# Nanobody design review: SsgA

The target is sporulation protein SsgA from Nocardioides.

Target sequence: MREIISDVAVDVTMYCRDLDGQCYELDAVLGYARSDAFAVTMTFGDVDPLVTWTFGRDLLMRGITHPIGEGDVRICPSLNDDGVAIVQIELCSPDGHLLLETRTDDITHFIGRTVDVCPPGVEAEHLDVDQMIAQLLEI

Starting nanobody, numbered sequentially along the chain: EVQLVESGGGLVQPGGSLTLSCAASGFTLSTHQLAWYRQAPGKKRELVAFILAFGIRLYMDSVKGRFTISRDNAKNSVYLQMNSLRAEDTAVYYCAARNSWGGAYSWGQGTLVTVSS

In silico complex, binder last:
């Protein structure tokens, strides 16, 4: 039996551009797990070394409607050349910079899957509550 | 001064393999996007393989599964491993680098790969 590492894993096509403006597709996976209920993960299919980007689910949820940033990740709603709603995801660190685009529909689909697993406002309920209760009842 | 120097080109038979190397000086490769381009006689220069920031790799369709781009930060070098070579892979291969924050590519002088019986 395979162990499921994430509660939600959604394949998403993302796009980046070269110097000539040519658009290239990247395969990405967006992930969510109740064990880390405030965070989402993003991984890429052909990367060496393998790197998982972790950032707040709230950042992604708010970034579909207005520009927002936290740490090494900025998210900004936009339109592509065909007028289709997209989300720009900017990854920044001292070691590099990458600007990615993805369709807003793909992001909202992923977010909806995470909300089905853990609605906003109940993320803290996935702490080890039984252990906390046992500690409080210690007499 | 930024410089890129390619090596490893040569004559090889169909089905053979070559490793191209590109040594960088004047900058640190870890902050750059790195590419191999090629230009066959009478054709436009085309992207072969691209390594983006954070190690994300892209390949043109005709080379997927045959070519591998890699980087060795300790040697400040980028490589193109070319396997299962075909006659249509004959070209001058160019290494290119661009700061991941933007700007123009820096280019090498090229190395010739000839695939022929």
């Amino acid at each position: 039996m395979r162990e499921i590492i994430s509660d939600v894993a959604v394949d998403v096509t993302m796009y980046c551009r070269d110097l000539d403006g040519q658009c290239y597709e990247l395969d990405a996976v967006l992930g969510y797990a109740r064990s880390d209920a405030f965070a989402v993960t993003m991984t890429f299919g052909d990367v060496d070394p393998l790197v998982t980007w972790t950032f707040g689910r709230d950042l992604l949820m708010r970034g579909i409607t207005h520009p927002i940033g936290e740490g090494d990740v900025r998210i900004c709603p936009s339109l592509n050349d065909d007028g289709v709603a997209i989300v720009q995801i900017e990854l920044c660190s001292p070691d590099g910079h990458l600007l990615l685009e993805t369709r807003t529909d793909d992001i909202t689909h992923f977010i909806g899957r995470t909300v089905d697993v853990c609605p906003p406002g109940v993320e803290a309920e996935h702490l080890d509550v039984d252990q906390m209760i046992a500690q409080l009842l210690e007499i | 001064e930024v410089q890129l120097v390619e090596s490893g080109g040569g004559l090889v038979q169909p089905g053979g393999s070559l490793t191209l190397s590109c040594a960088a000086s004047g900058f640190t490769l870890s902050t750059h996007q790195l590419a191999w381009y090629r230009q066959a006689p009478g054709k436009k220069r085309e992207l072969v393989a691209f390594i983006l920031a954070f190690g994300i790799r892209l390949y043109m369709d005709s080379v997927k599964g045959r070519f591998t781009i890699s980087r060795d930060n300790a040697k400040n070098s980028v490589y193109l491993q070319m396997n299962s070579l075909r006659a249509e892979d004959t070209a001058v291969y160019y290494c290119a680098a661009r700061n991941s924050w933007g700007g123009a590519y820096s280019w090498g002088q090229g190395t010739l790969v000839t695939v022929s019986s």

All structures and binding effects described here are computed predictions, not measurements.

## 1. A53L+L58I

A53L+L58I ranks worse than the start, which remains the working design. In the starting CDR2, A53 grazes target G96, H97 and L98, while L58 rests against target Y24 and L26. The variant has no reliable pose. Crowding at 53 or a poorly fitting branch at 58 could be responsible, but the pair does not separate them.

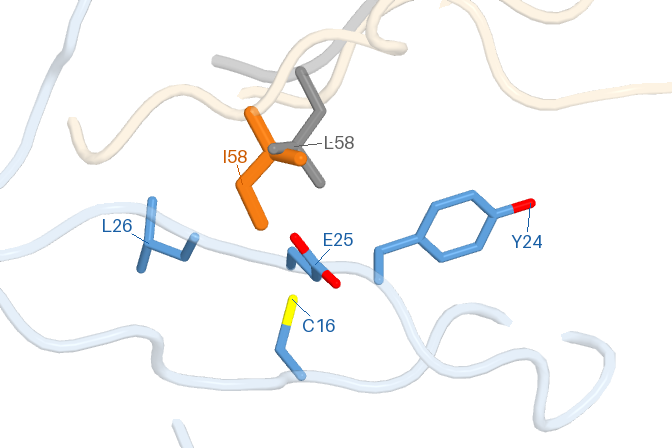
L58I beside target Y24 and L26, with the old side chain gray, the new one orange and target residues blue. These views use one predicted model apiece and draw its polar contacts as dashes; the text follows the consensus of the predictions, so the two can differ.

## 2. S30R+F54T

With S30R+F54T, predicted affinity is far lower. S30 in CDR1 only skims target D95, whereas F54 in CDR2 nestles among target W53, L91, G96, H97 and L98. Removing an aromatic ring from this largely hydrophobic patch is the likelier cause, although the variant cannot be placed reliably and neither mutation is tested alone.

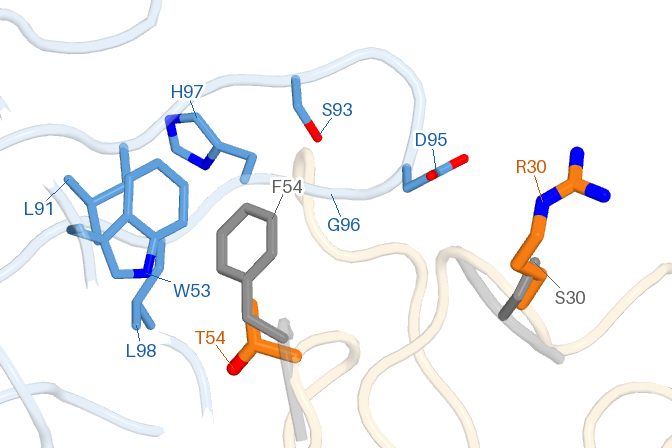
S30R+F54T laid onto the earlier design's pose, with target W53, L91, D95 and L98.

## 3. Q33E

Q33E ranks far better and becomes the working design. In CDR1, Q33 lightly brushes target H97, and E33 brushes both target L19 and H97. Such faint contacts do not explain so large a gain. Glutamate keeps the length of glutamine while adding a negative charge, which may suit the nearby histidine.

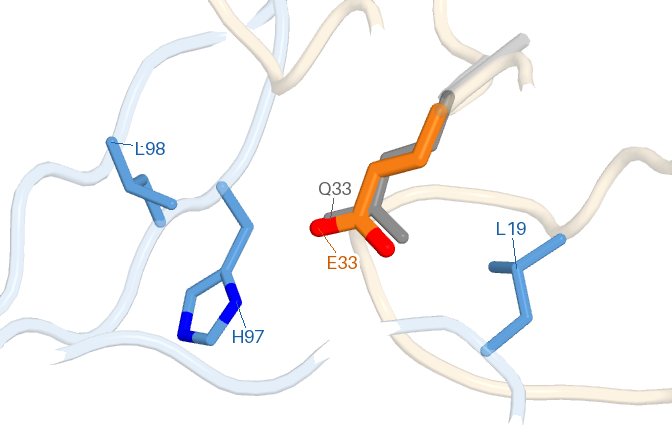
Q33E with target L19, H97 and L98.

## 4. W101R

W101R lowers predicted affinity and is set aside. The CDR3 tryptophan lies against target C92, G96 and H97, whereas arginine hydrogen-bonds to the backbone of target S93. Binder S100 also trades its side-chain bond to the target H97 backbone for one between backbones. In this background, the new polar contact apparently does not repay the lost ring packing.

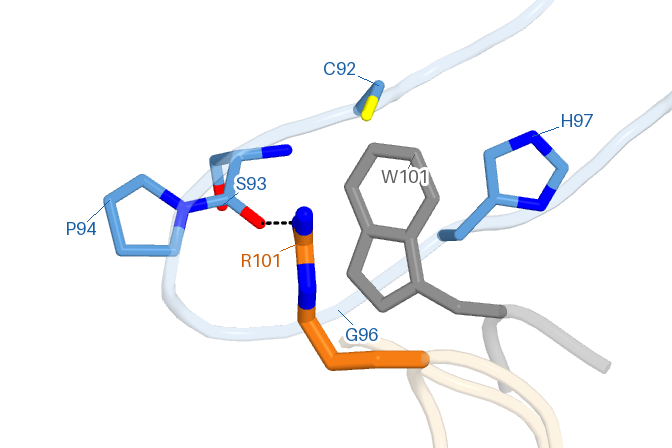
W101R near target C92, S93, G96 and H97.

## 5. A53Q+W101T

The A53Q+W101T design ranks far worse and gives no dependable pose. Glutamine adds bulk where CDR2 skirts target H97 and L98, and threonine removes the CDR3 ring that covers target C92, G96 and H97. Both designs that enlarge binder A53 fare poorly, but each carries a second mutation, so a size limit there is only a possibility.

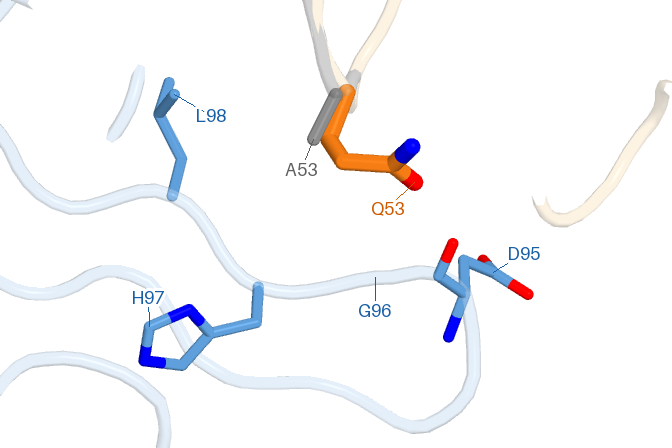
A53Q beside target D95, G96, H97 and L98.

## 6. E33D

Predicted affinity is far lower for E33D, so E33 stays. The shorter side chain loses the light contacts with target L19 and H97. Binder L52 also leaves target L26, and binder S100 loses its side-chain bond to the target H97 backbone, though binder R98 gains one to the target D18 backbone. Since glutamine and aspartate both trail glutamate, this position seems to need reach and charge together.

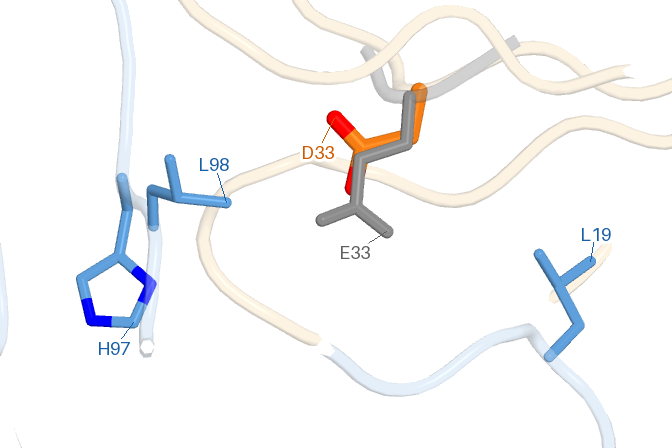
E33D with target L19, H97 and L98.

## 7. S100V

S100V ranks worse than the working design. The CDR3 serine hydrogen-bonds with target H97, while valine simply leans on target G96. Framework links from Y37 to target D18 and from R45 to target D20 disappear, although binder K64 gains a salt bridge to target D27. The serine hydroxyl probably helps anchor the loop along the target strand, a role valine cannot fill.

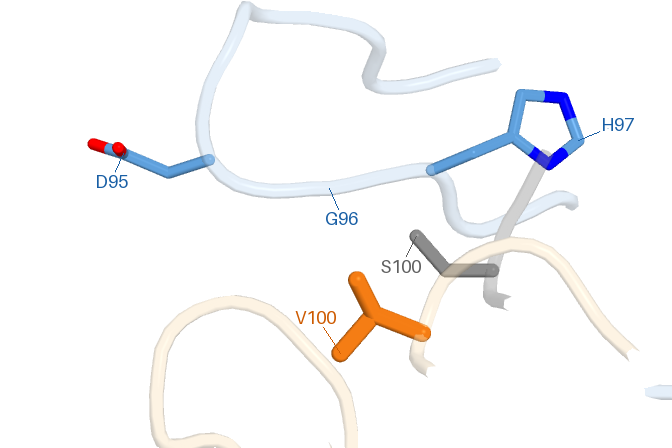
S100V next to target D95, G96 and H97.

## 8. R57K

R57K gives lower predicted affinity and is not kept. R57 in CDR2 holds target D46 through a salt bridge and a backbone hydrogen bond, but lysine only grazes target L26 and P49. Binder R45, F50 and G55 also lose contacts with target D20, D18 and D48, respectively. Keeping the charge does not preserve the interaction, and the wider disturbance may contribute to the drop.

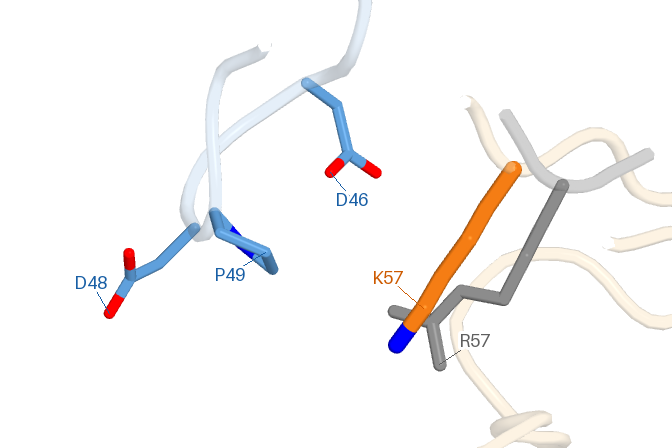
R57K near target D46, D48 and P49.

## 9. I56Y+A96Q

I56Y+A96Q ranks far worse. In the working design, I56 of CDR2 fits against target L26, F44 and V47, and A96 of CDR3 sits just within reach of target L19. Both replacements are larger and more polar, which could disrupt these hydrophobic surfaces. With no trustworthy pose or single mutants, the cause remains unresolved.

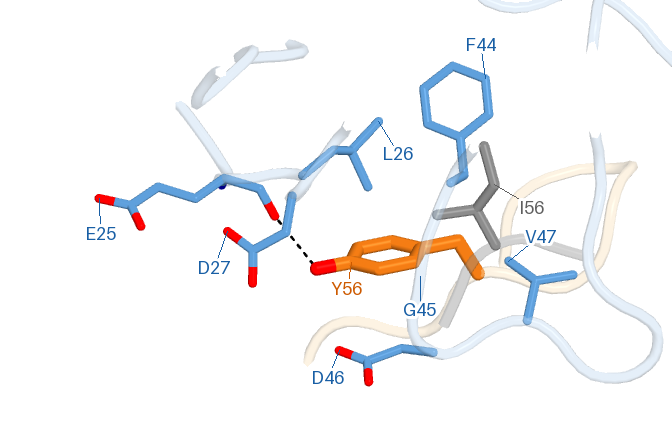
I56Y among target L26, F44 and V47.

## 10. R98I

For R98I, predicted affinity is far lower. Both side chains at this CDR3 position press against target L19, so the direct contact does not explain the result. Elsewhere, binder Y37, L52 and G55 lose contacts with target D18, L26 and D48, respectively. Arginine may help set the binding orientation or complement this acidic target.

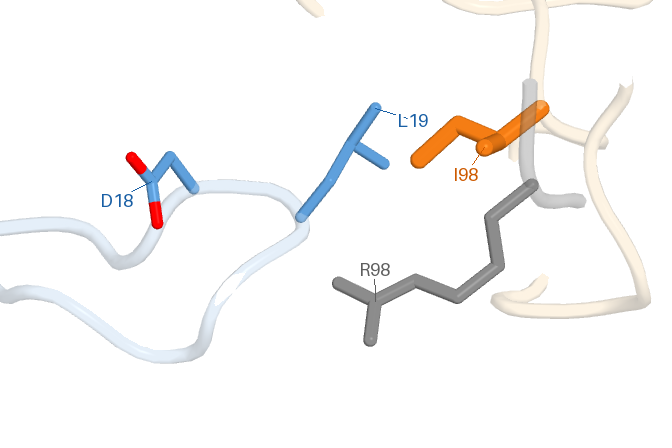
R98I beside target D18 and L19.

## 11. R57I

R57I ranks about the same, and the working design keeps R57. Isoleucine gives up the bonds to target D46 and merely skims target L26. Meanwhile, binder I56 and M60 gain packing with target V51 and Y24, and binder K64 pairs with target D27, perhaps in compensation. The R57 salt bridge thus looks dispensable, and its loss alone is unlikely to explain the lysine result.

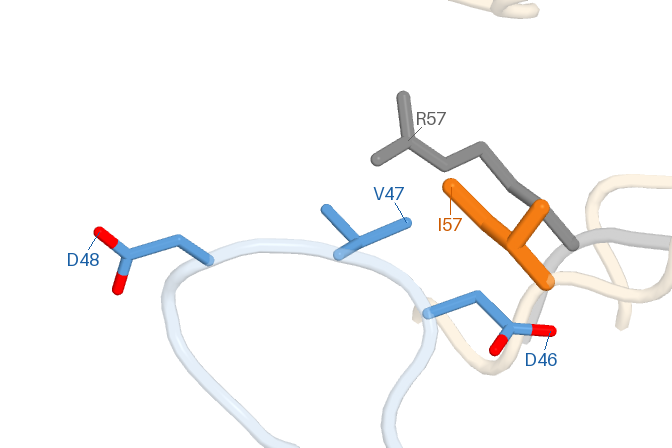
R57I near target D46, V47 and D48.

## 12. Y105A

Y105A raises predicted affinity and joins Q33E in the working design. The CDR3 tyrosine lies against target L19 and hydrogen-bonds to its backbone, while alanine keeps only the packing. CDR2 contacts change too: I56 swaps target V47 for V51, and L52 and G55 release target L26 and D48. The contacts offer no clear reason for the gain, though a smaller residue may let the binder settle more comfortably.

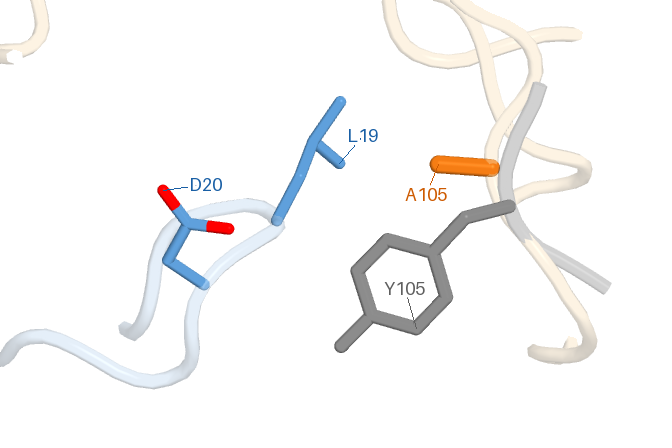
Y105A with target L19 and D20.

## 13. A35V+L58F

A35V+L58F ranks far worse than the updated working design. Valine in CDR1 makes fuller contact with target L19 than alanine does, and phenylalanine in CDR2 retains leucine's partners, target Y24 and L26. Binder L47 even gains contact with target D18. These contacts do not account for the drop, but extra bulk at either site may strain an already close fit.

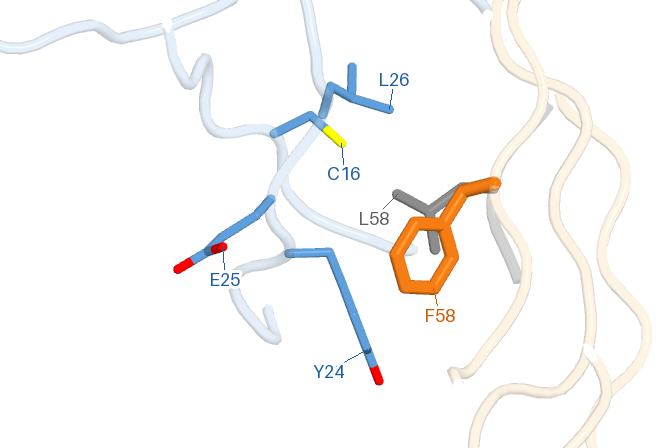
L58F beside target C16, Y24 and L26.

## 14. L52I

Predicted affinity is lower with L52I, so leucine stays. L52 in CDR2 spans target C16 and L98, whereas isoleucine reaches only L98. Binder Y37 gains a contact with target D20. The two side chains are equal in size, suggesting that branching closer to the backbone is the wrong shape for this spot.

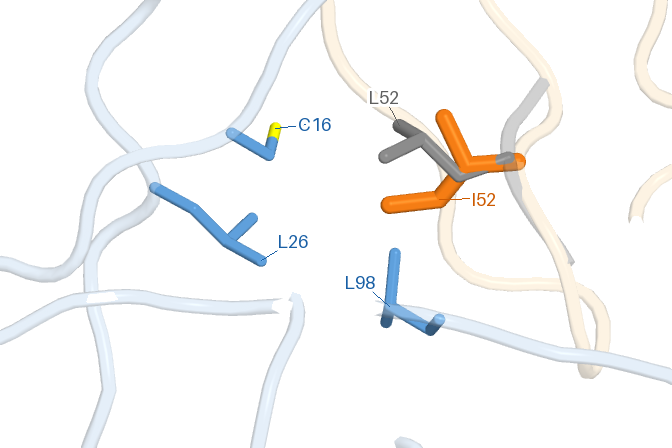
L52I among target C16, L26 and L98.

## 15. G55D+W101R

G55D+W101R ranks better, and both mutations enter the working design. Position 55 in CDR2 only brushes target V51, before and after. R101 again exchanges tryptophan's packing for a hydrogen bond to the target S93 backbone, and binder M60 gains contact with target Y24. Because W101R alone ranks worse in design 4, G55D may supply the benefit. However, Y105A is now present too, and G55D is never tested alone, so the gain belongs to the pair.

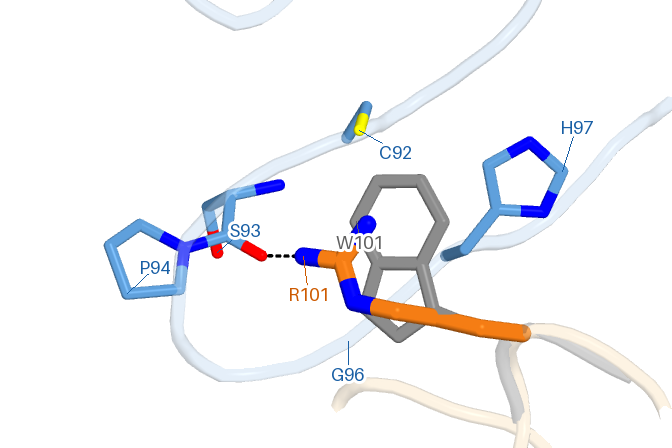
W101R near target C92, S93, G96 and H97.

## The best design and what SsgA wants

The best design overall is Q33E+G55D+W101R+Y105A. It ranks far better than the start, and its interface is predicted with confidence.

Final sequence: EVQLVESGGGLVQPGGSLTLSCAASGFTLSTHELAWYRQAPGKKRELVAFILAFDIRLYMDSVKGRFTISRDNAKNSVYLQMNSLRAEDTAVYYCAARNSRGGAASWGQGTLVTVSS

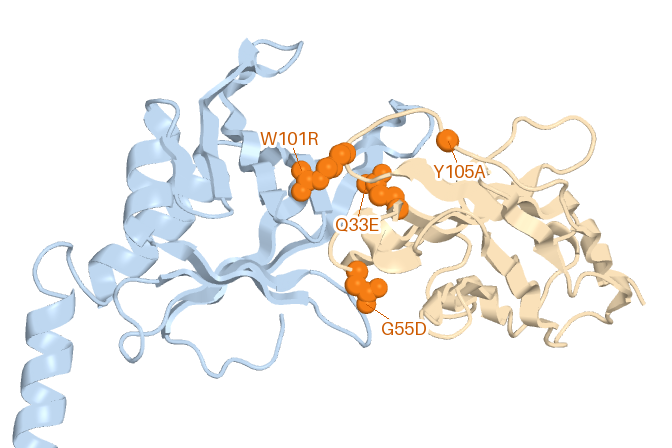
The final complex, with the target pale blue, the binder pale orange and side chains that differ from the start as orange spheres.

The predictions favor a hydrophobic CDR2 of closely matched shape. That means aromatic F54 against target W53, L91 and L98, L52 across target C16 and L98, I56 against target L26, F44 and V51, and L58 over target Y24 and L26. Of these, only L52 is tested by a single mutation.

Around target L19, they favor glutamate at binder position 33, arginine at 98 and alanine over tyrosine at 105. Binder S100 supplies a hydroxyl to the target H97 backbone, while framework Y37, R45 and K64 meet target D18, D20 and D46. Binder position 57 accepts arginine or isoleucine, and R101 is favored only in the design that also carries D55 and A105.

The predictions argue against shortening binder E33, putting branched hydrophobic residues at 98 or 100, and assuming that swaps such as L52I or R57K are harmless. More tentatively, since the evidence comes from paired mutations, they disfavor removing the F54 ring or adding bulk at binder positions 35, 53, 56, 58 and 96.